Scientist: The site on our target, bacterial thioredoxin, is mostly loops, with exposed backbone, a tryptophan, prolines and a few charges. How does a binder displace water from such a surface and still satisfy its polar groups? We begin with a 68-residue minibinder.

Target sequence: MADNSATVTVTDDSFSDDVLTSSTPVLVDFWATWCGPCKMVAPVLEEIASEKAGALTVAKLDVDANPTTARDFQVVSIPTMILFKDGEPVKRIVGAKGKAALLREIGDLL

Starting binder: DDWTAYAFLLPNRSGRREVFLTVVIRDGRITLTPKFPDGRTRRLDVPRDADAADEVREFLDEVLDELN

Predicted complex (target, then binder):
């Protein structure tokens, strides 16, 4: 069933295939269900994913269900968003921010 | 406009992860809201100025003492 979400879910098992080997930049949102600020930024990330489709993939990783990847990238607070390009983390954004601020952080890297 | 909000877990020595701490920085203020395992919450709301770091540290020390 098609849903209206433009973001994709990634896991510890799928991270390499979905993020590290991706031919497009991937912005990974590290989140958890108990995190109020994560819920505040979620609709902003959906907008960005929809507007930048084809040029950017926005992925979401639940740190409670996928602790290995969160540990590997030293995610200690959430949300944390990491932009991956060609398999490398090239930008780290800590904390929920508005859409304009997020686009300013990543715009020159796309 | 210029705001940031994030959350993290404060470790509990016996339970490993027990306080959800939410931090909001907005309108020149810092708000910290820990939520303890028993459902209690506390709140620190201070101006973002030169004294804020000391007040935050003291508040967090108190929270960690209550947890441990």

Colleague: Every structure and binding effect here is computed, and none is measured. The binder's first strand supplies backbone hydrogen bonds, from Ala5 to target Ala96 and from Ala7 to target Ile78. Binder Ala5 and Thr22 rest against target Pro37, while binder Leu9 and Phe20 meet target Trp34.

Scientist: Take that binder as the reference until a mutant improves on it. Is it a worse binder after Ala5→Gly/Ala7→Met/Leu9→Pro/Phe20→Val?

Colleague: Yes, it is predicted to bind worse. The mutations alter both hydrogen-bonding alanines and both partners of target Trp34, and no reliable bound arrangement emerges. Glycine loosens a strand and proline removes a backbone NH, so the strand may suffer, but no single mutation can be blamed.

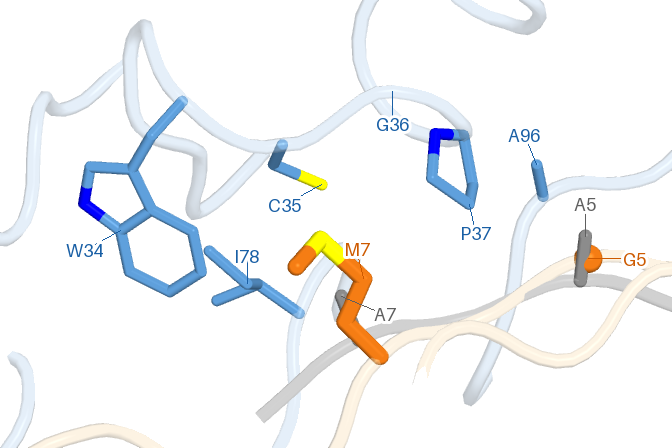
Ala7→Met and Ala5→Gly near target Trp34, Pro37, Ile78 and Ala96, with old side chains gray, new ones orange and target residues blue. These views use one predicted model apiece and draw its polar contacts as dashes; the text follows the consensus of the predictions, so the two can differ.

Scientist: How would binding shift with Trp3→Asp/Thr4→Val/Tyr6→Thr?

Colleague: It is predicted to weaken. In the reference, Trp3 covers target Met40 and Ala96 through Gly98, Thr4 hydrogen-bonds to target Lys97, and Tyr6 grazes the site. The mutant's placement is uncertain, though losing two aromatic rings may cost packing.

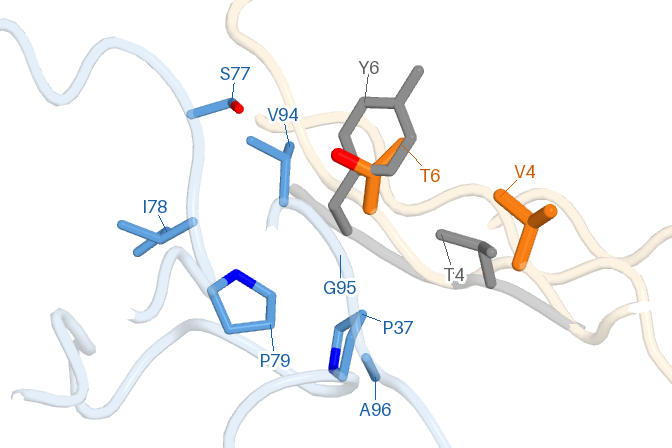
Tyr6→Thr and Thr4→Val near target Pro37, Ser77, Ile78 and Gly95.

Scientist: Is Tyr6→Phe/Ala7→Ile/Phe20→Tyr bad news for binding?

Colleague: Yes, the prediction is bad news. The new contacts are unresolved. The aromatic mutations only remove or add a hydroxyl, whereas isoleucine puts a branched side chain where the binder backbone pairs with target Ile78. Crowding there is one possible cause.

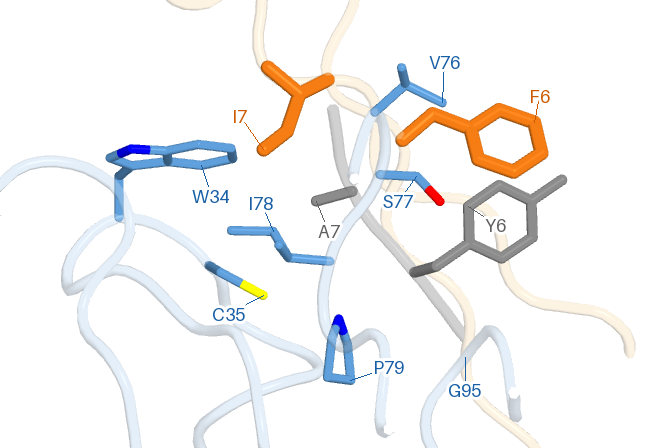
Ala7→Ile and Tyr6→Phe, overlaid on the reference pose, near target Trp34, Ser77 and Ile78.

Scientist: Imagine a mutant differing only by Ala5→Gly/Ala7→Leu/Phe8→Leu. How would its affinity compare?

Colleague: Its predicted affinity is lower than the reference's. It gives up the Ala5 methyl beside target Pro37 and the Phe8 ring beside target Ser77, and again enlarges position 7. Without a dependable complex, these possible causes stay tangled.

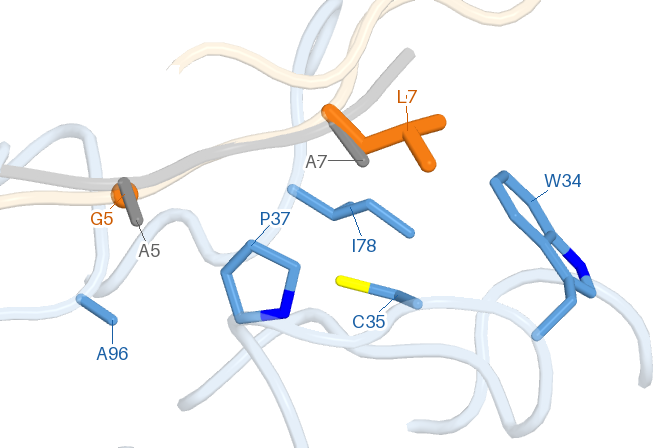
Ala7→Leu and Ala5→Gly near target Trp34, Pro37, Ile78 and Ala96.

Scientist: Characterise the effect of Thr4→Trp/Ala7→Met/Phe8→Asn.

Colleague: Unfavourable: modelled binding suffers. The hydroxyl of binder Thr4 and the ring of Phe8 are gone, and the mutant has no clear seat on the target. Every mutant with a larger residue 7 has lost so far, which suggests limited room there, although other mutations always accompany it.

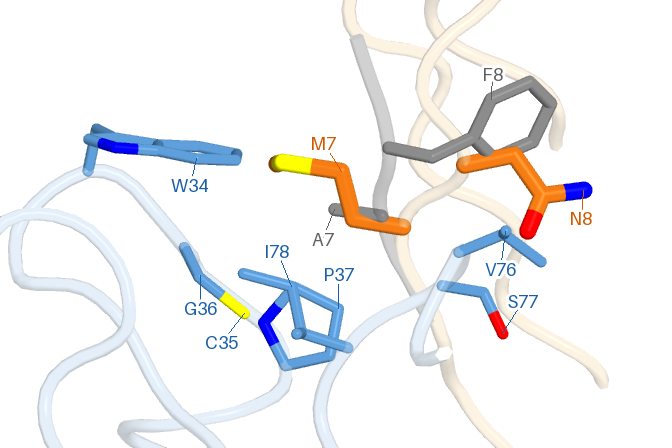
Ala7→Met and Phe8→Asn near target Trp34, Val76, Ser77 and Ile78.

Scientist: Is the binder worse after Thr4→Val/Tyr6→Phe/Leu9→Arg/Lys35→Asp?

Colleague: No, it is predicted to bind far better, and this becomes the reference. Where Leu9 leaned on target Trp34, Arg9 forms a salt bridge with target Asp64. Val4 stays against target Gly95 but loses the hydrogen bond to Lys97, Phe6 still only grazes the site, and binder position 35 has no lasting target contact. The new charge pair is the most plausible explanation, though it isn't isolated.

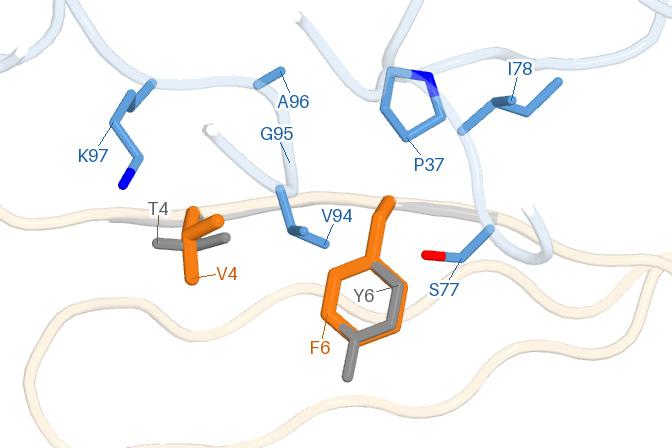
Thr4→Val and Tyr6→Phe near target Ser77, Gly95 and Lys97.

Scientist: How would binding shift if this reference took on Asp2→Glu/Trp3→Pro/Phe20→Asp/Asp61→Ala?

Colleague: It is expected to weaken sharply. Glu2 gains a salt bridge with target Arg104 and Arg9 gains contact with target Trp34, but Pro3 only brushes part of the patch Trp3 covered. Position 61 stays off the interface. Asp20 still meets target Trp34, and shielding a carboxylate from water against that ring may be costly.

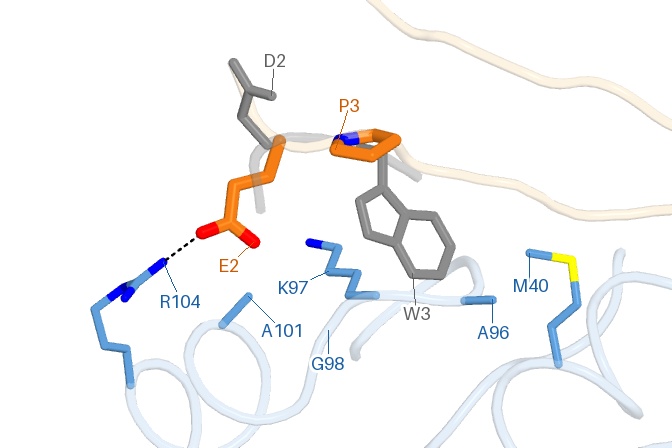
Trp3→Pro and Asp2→Glu near target Met40, Lys97 and Arg104.

Scientist: Does Asp1→Val/Trp3→Met/Phe20→Asp spell trouble for binding?

Colleague: Yes, serious trouble in the prediction. Binder Asp1 had only glancing contacts, while Trp3 and Phe20 supplied aromatic packing. The mutant cannot be placed reliably, but it repeats the exchange of a ring for a charge at the position facing target Trp34.

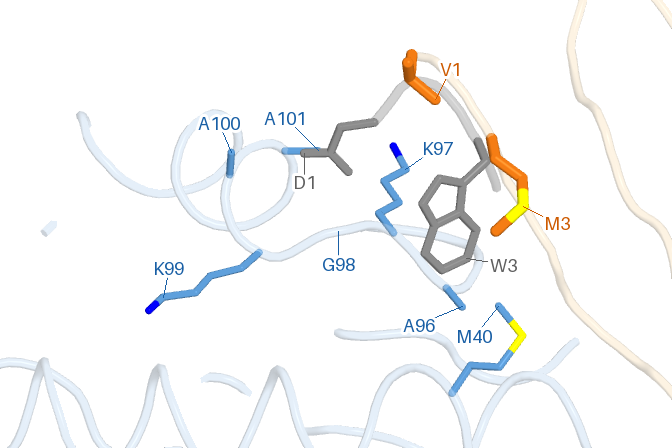
Trp3→Met and Asp1→Val near target Met40, Lys97, Gly98 and Lys99.

Scientist: Suppose the only difference is Phe6→Lys/Phe8→Thr/Arg9→Tyr. How does affinity compare?

Colleague: Computed affinity is far lower. The bound geometry is uncertain, but tyrosine cannot reproduce the salt bridge to target Asp64. The strand also loses two rings near target Ser77, which may add to the damage.

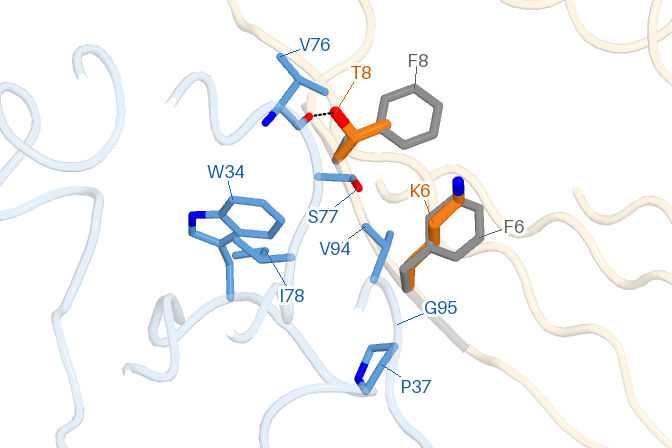
Phe6→Lys and Phe8→Thr near target Val76, Ser77, Ile78 and Gly95.

Scientist: What is the effect of Asp1→Leu/Ala5→Ile/Ala7→Leu/Arg9→Met?

Colleague: Strongly unfavourable for predicted binding. No convincing complex appears, although every new side chain is hydrophobic. Methionine offers target Asp64 no charge, and enlarging both alanines could hold the strand too far away for its backbone hydrogen bonds.

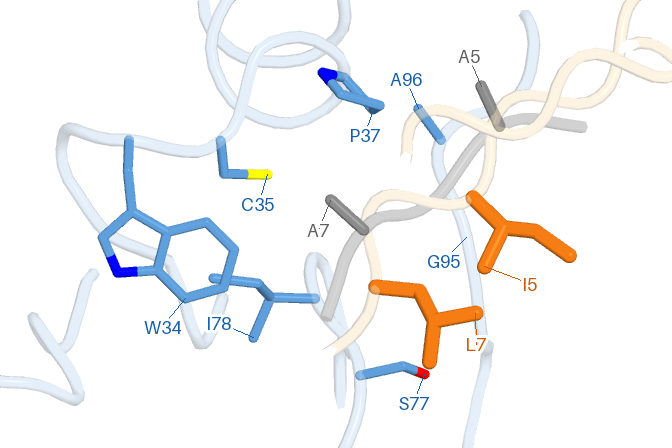
Ala7→Leu and Ala5→Ile, overlaid on the reference pose, near target Trp34, Pro37, Ile78 and Ala96.

Scientist: Does Trp3→Gly/Asn12→Asp/Phe20→Asp/Glu58→Arg make a worse binder?

Colleague: Yes, it is predicted to bind far worse. Gly3 keeps only a faint touch on target Ala96 and Lys97, and Asp20 again lies against target Trp34. Val4 gains contact with target Lys97 and Arg9 with target Trp34, while positions 12 and 58 make no lasting contact. Either lost ring could be responsible.

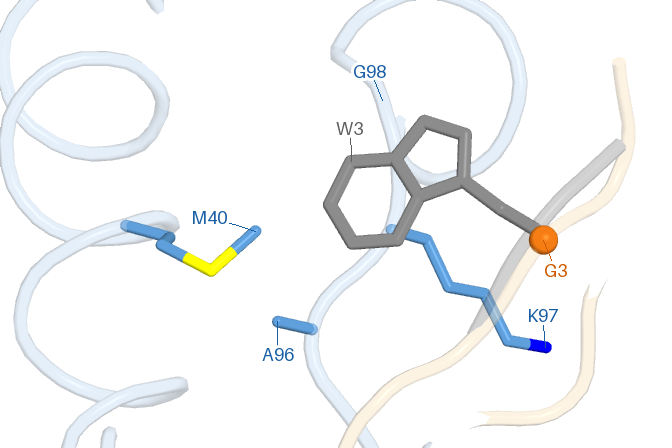
Trp3→Gly near target Met40, Ala96, Lys97 and Gly98.

Scientist: Which way would binding move with Trp3→Gly/Phe20→Ile/Pro34→Ala?

Colleague: It is predicted to strengthen, so this becomes the reference. Gly3 sheds the same packing as in the previous mutant, and Val4 and Arg9 make the same gains. Ala7 loses a contact it had acquired with target Trp34, and binder position 34 stays clear of the target. Here, though, a nonpolar isoleucine meets target Trp34. Binder Trp3 is evidently dispensable in this setting, which points to Asp20 as the earlier liability, although the other mutations differ too.

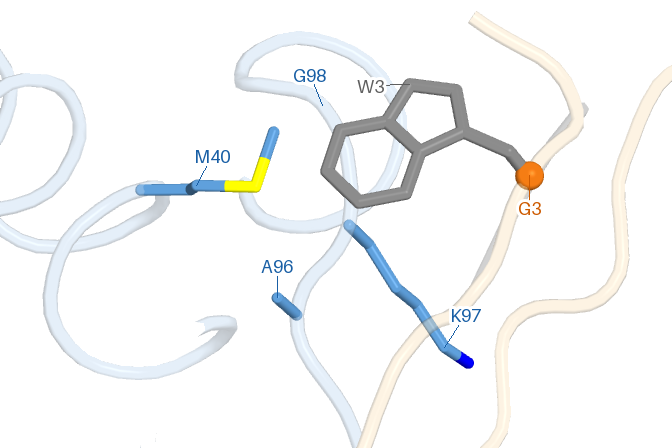
Trp3→Gly beside target Met40 and the stretch from Ala96 to Gly98.

Scientist: Is Asp1→Gln/Ala5→Trp/Ala7→Gly bad news?

Colleague: Yes, very bad news for modelled binding. Asp1 only skimmed target Gly98, so the alanines are the likelier cause, though the new contacts are unknown. Tryptophan may not fit beside target Pro37, and glycine may slacken the backbone that pairs with target Ile78.

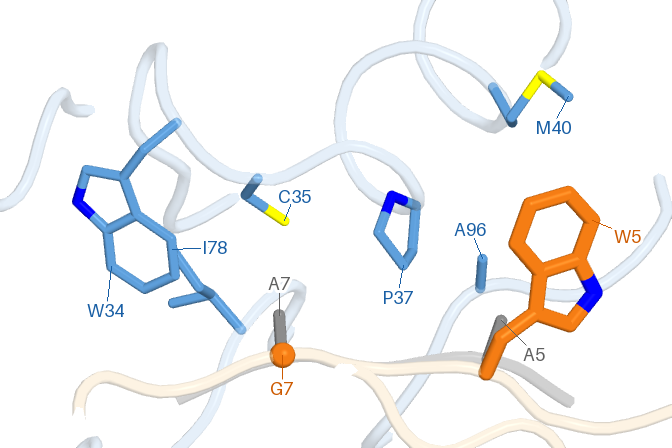
Ala5→Trp and Ala7→Gly near target Pro37, Met40, Ile78 and Ala96.

Scientist: Picture the reference with just Ala5→Ser/Arg9→Leu/Ile20→Arg. Where does its affinity stand?

Colleague: Far below the reference's, by prediction. There is no trustworthy pose, but leucine cannot form the salt bridge to target Asp64, and polar groups replace the nonpolar partners of target Pro37 and Trp34. An arginine at position 20 apparently does not make up for these losses.

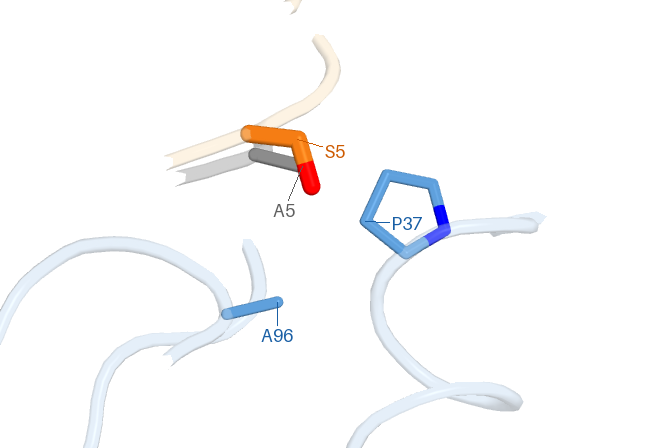
Ala5→Ser near target Pro37 and Ala96.

Scientist: How would you characterise Arg16→Asp/Val19→Ala/Leu60→Ile?

Colleague: Favourable: predicted binding improves, and all three mutations pass into the reference. They lie in a binder loop, the second strand and the helix, respectively. None holds a steady target contact before or after, so the contacts don't explain the gain.

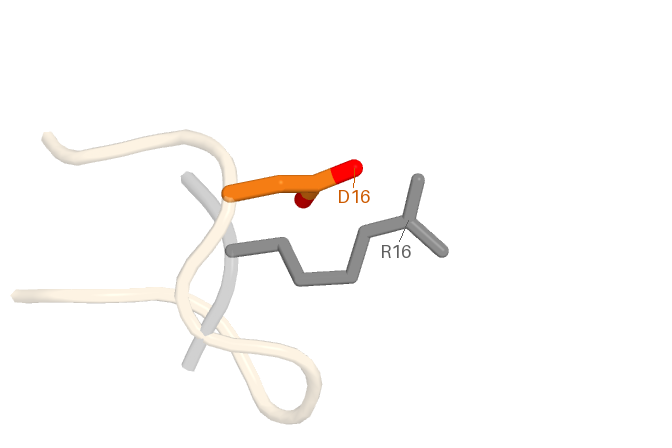
Arg16→Asp, with no target residue close enough to be drawn.

Scientist: Is binding worse after Ala5→Leu/Arg9→Leu/Ile20→Phe/Thr22→Val?

Colleague: Yes, it is computed to be far worse. Both partners of target Pro37 change, the charge facing target Asp64 disappears, and the binder's position becomes uncertain. Phe20 served in earlier references, so bulk at position 5 and the loss of Arg9 are stronger suspects.

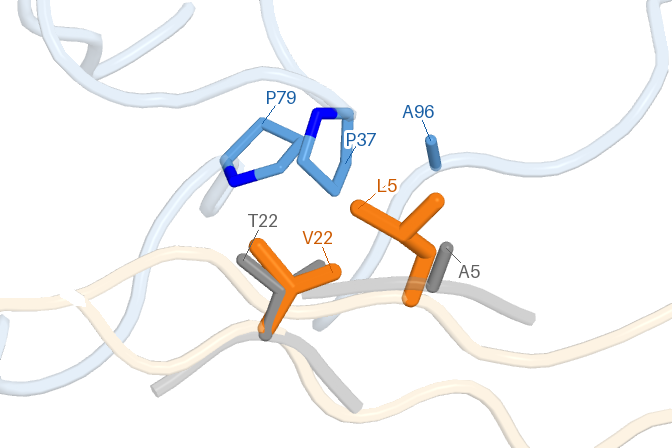
Ala5→Leu and Thr22→Val, overlaid on the reference pose, near target Pro37, Pro79 and Ala96.

Scientist: How would binding respond to Glu18→His/Asp51→Arg/Glu58→Arg?

Colleague: It is expected to stay about the same, and the reference stands. Position 18 in the second strand and positions 51 and 58 in the helix have no persistent target contact in either version. That may be why such a large change in charge matters so little.

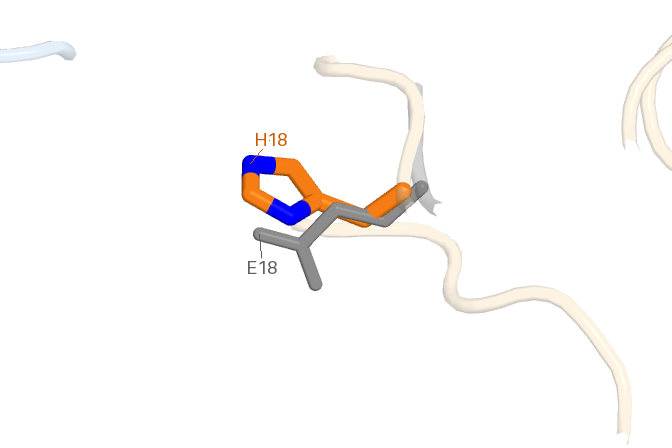
Glu18→His, with no target residue near enough to show.

Scientist: Is Asp51→Arg/Val56→Ala/Glu62→Ser bad news for binding?

Colleague: No, the prediction is neither good nor bad, and the reference is kept. All three sit in the binder's helix, and neither the old nor the new side chains engage the target steadily.

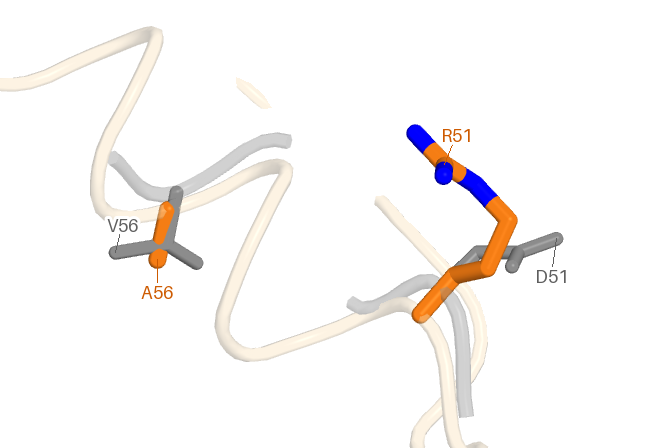
Asp51→Arg and Val56→Ala, with no target residue within drawing range.

Scientist: Which design comes out best overall?

Colleague: The reference that took on Arg16→Asp/Val19→Ala/Leu60→Ile. It also carries Thr4→Val/Tyr6→Phe/Leu9→Arg/Lys35→Asp and Trp3→Gly/Phe20→Ile/Pro34→Ala. It is predicted to bind far better than the starting binder, with a confidently modelled interface.

Its sequence is: DDGVAFAFRLPNRSGDREAILTVVIRDGRITLTADFPDGRTRRLDVPRDADAADEVREFIDEVLDELN

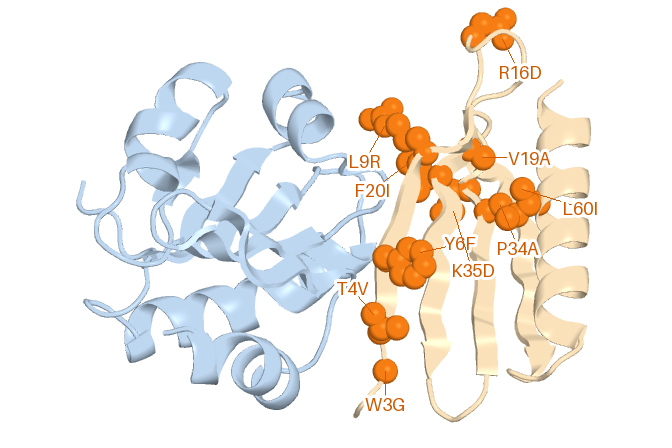
The whole final complex, with the target pale blue, the binder pale orange and side chains that differ from the start as orange spheres.

Scientist: So what does this target want from a binder?

Colleague: The predictions favour a strand lying close enough to hydrogen-bond with the backbone of target Ala96 and Ile78, with alanine at binder positions 5 and 7. Around that pairing, Val4 rests on target Gly95 and Lys97, Phe6 and Phe8 on target Ser77, and Thr22 joins Ala5 on target Pro37. They also favour arginine at position 9, reaching target Asp64 while lying against target Trp34, and a nonpolar side chain such as isoleucine at position 20, against the same ring. A large residue at position 3 is not required.

Because the mutations come in groups, each preference is an inference. With that limit, the predictions argue against replacing either alanine with something larger or with glycine, removing the positive charge at position 9, or placing a charged residue at position 20.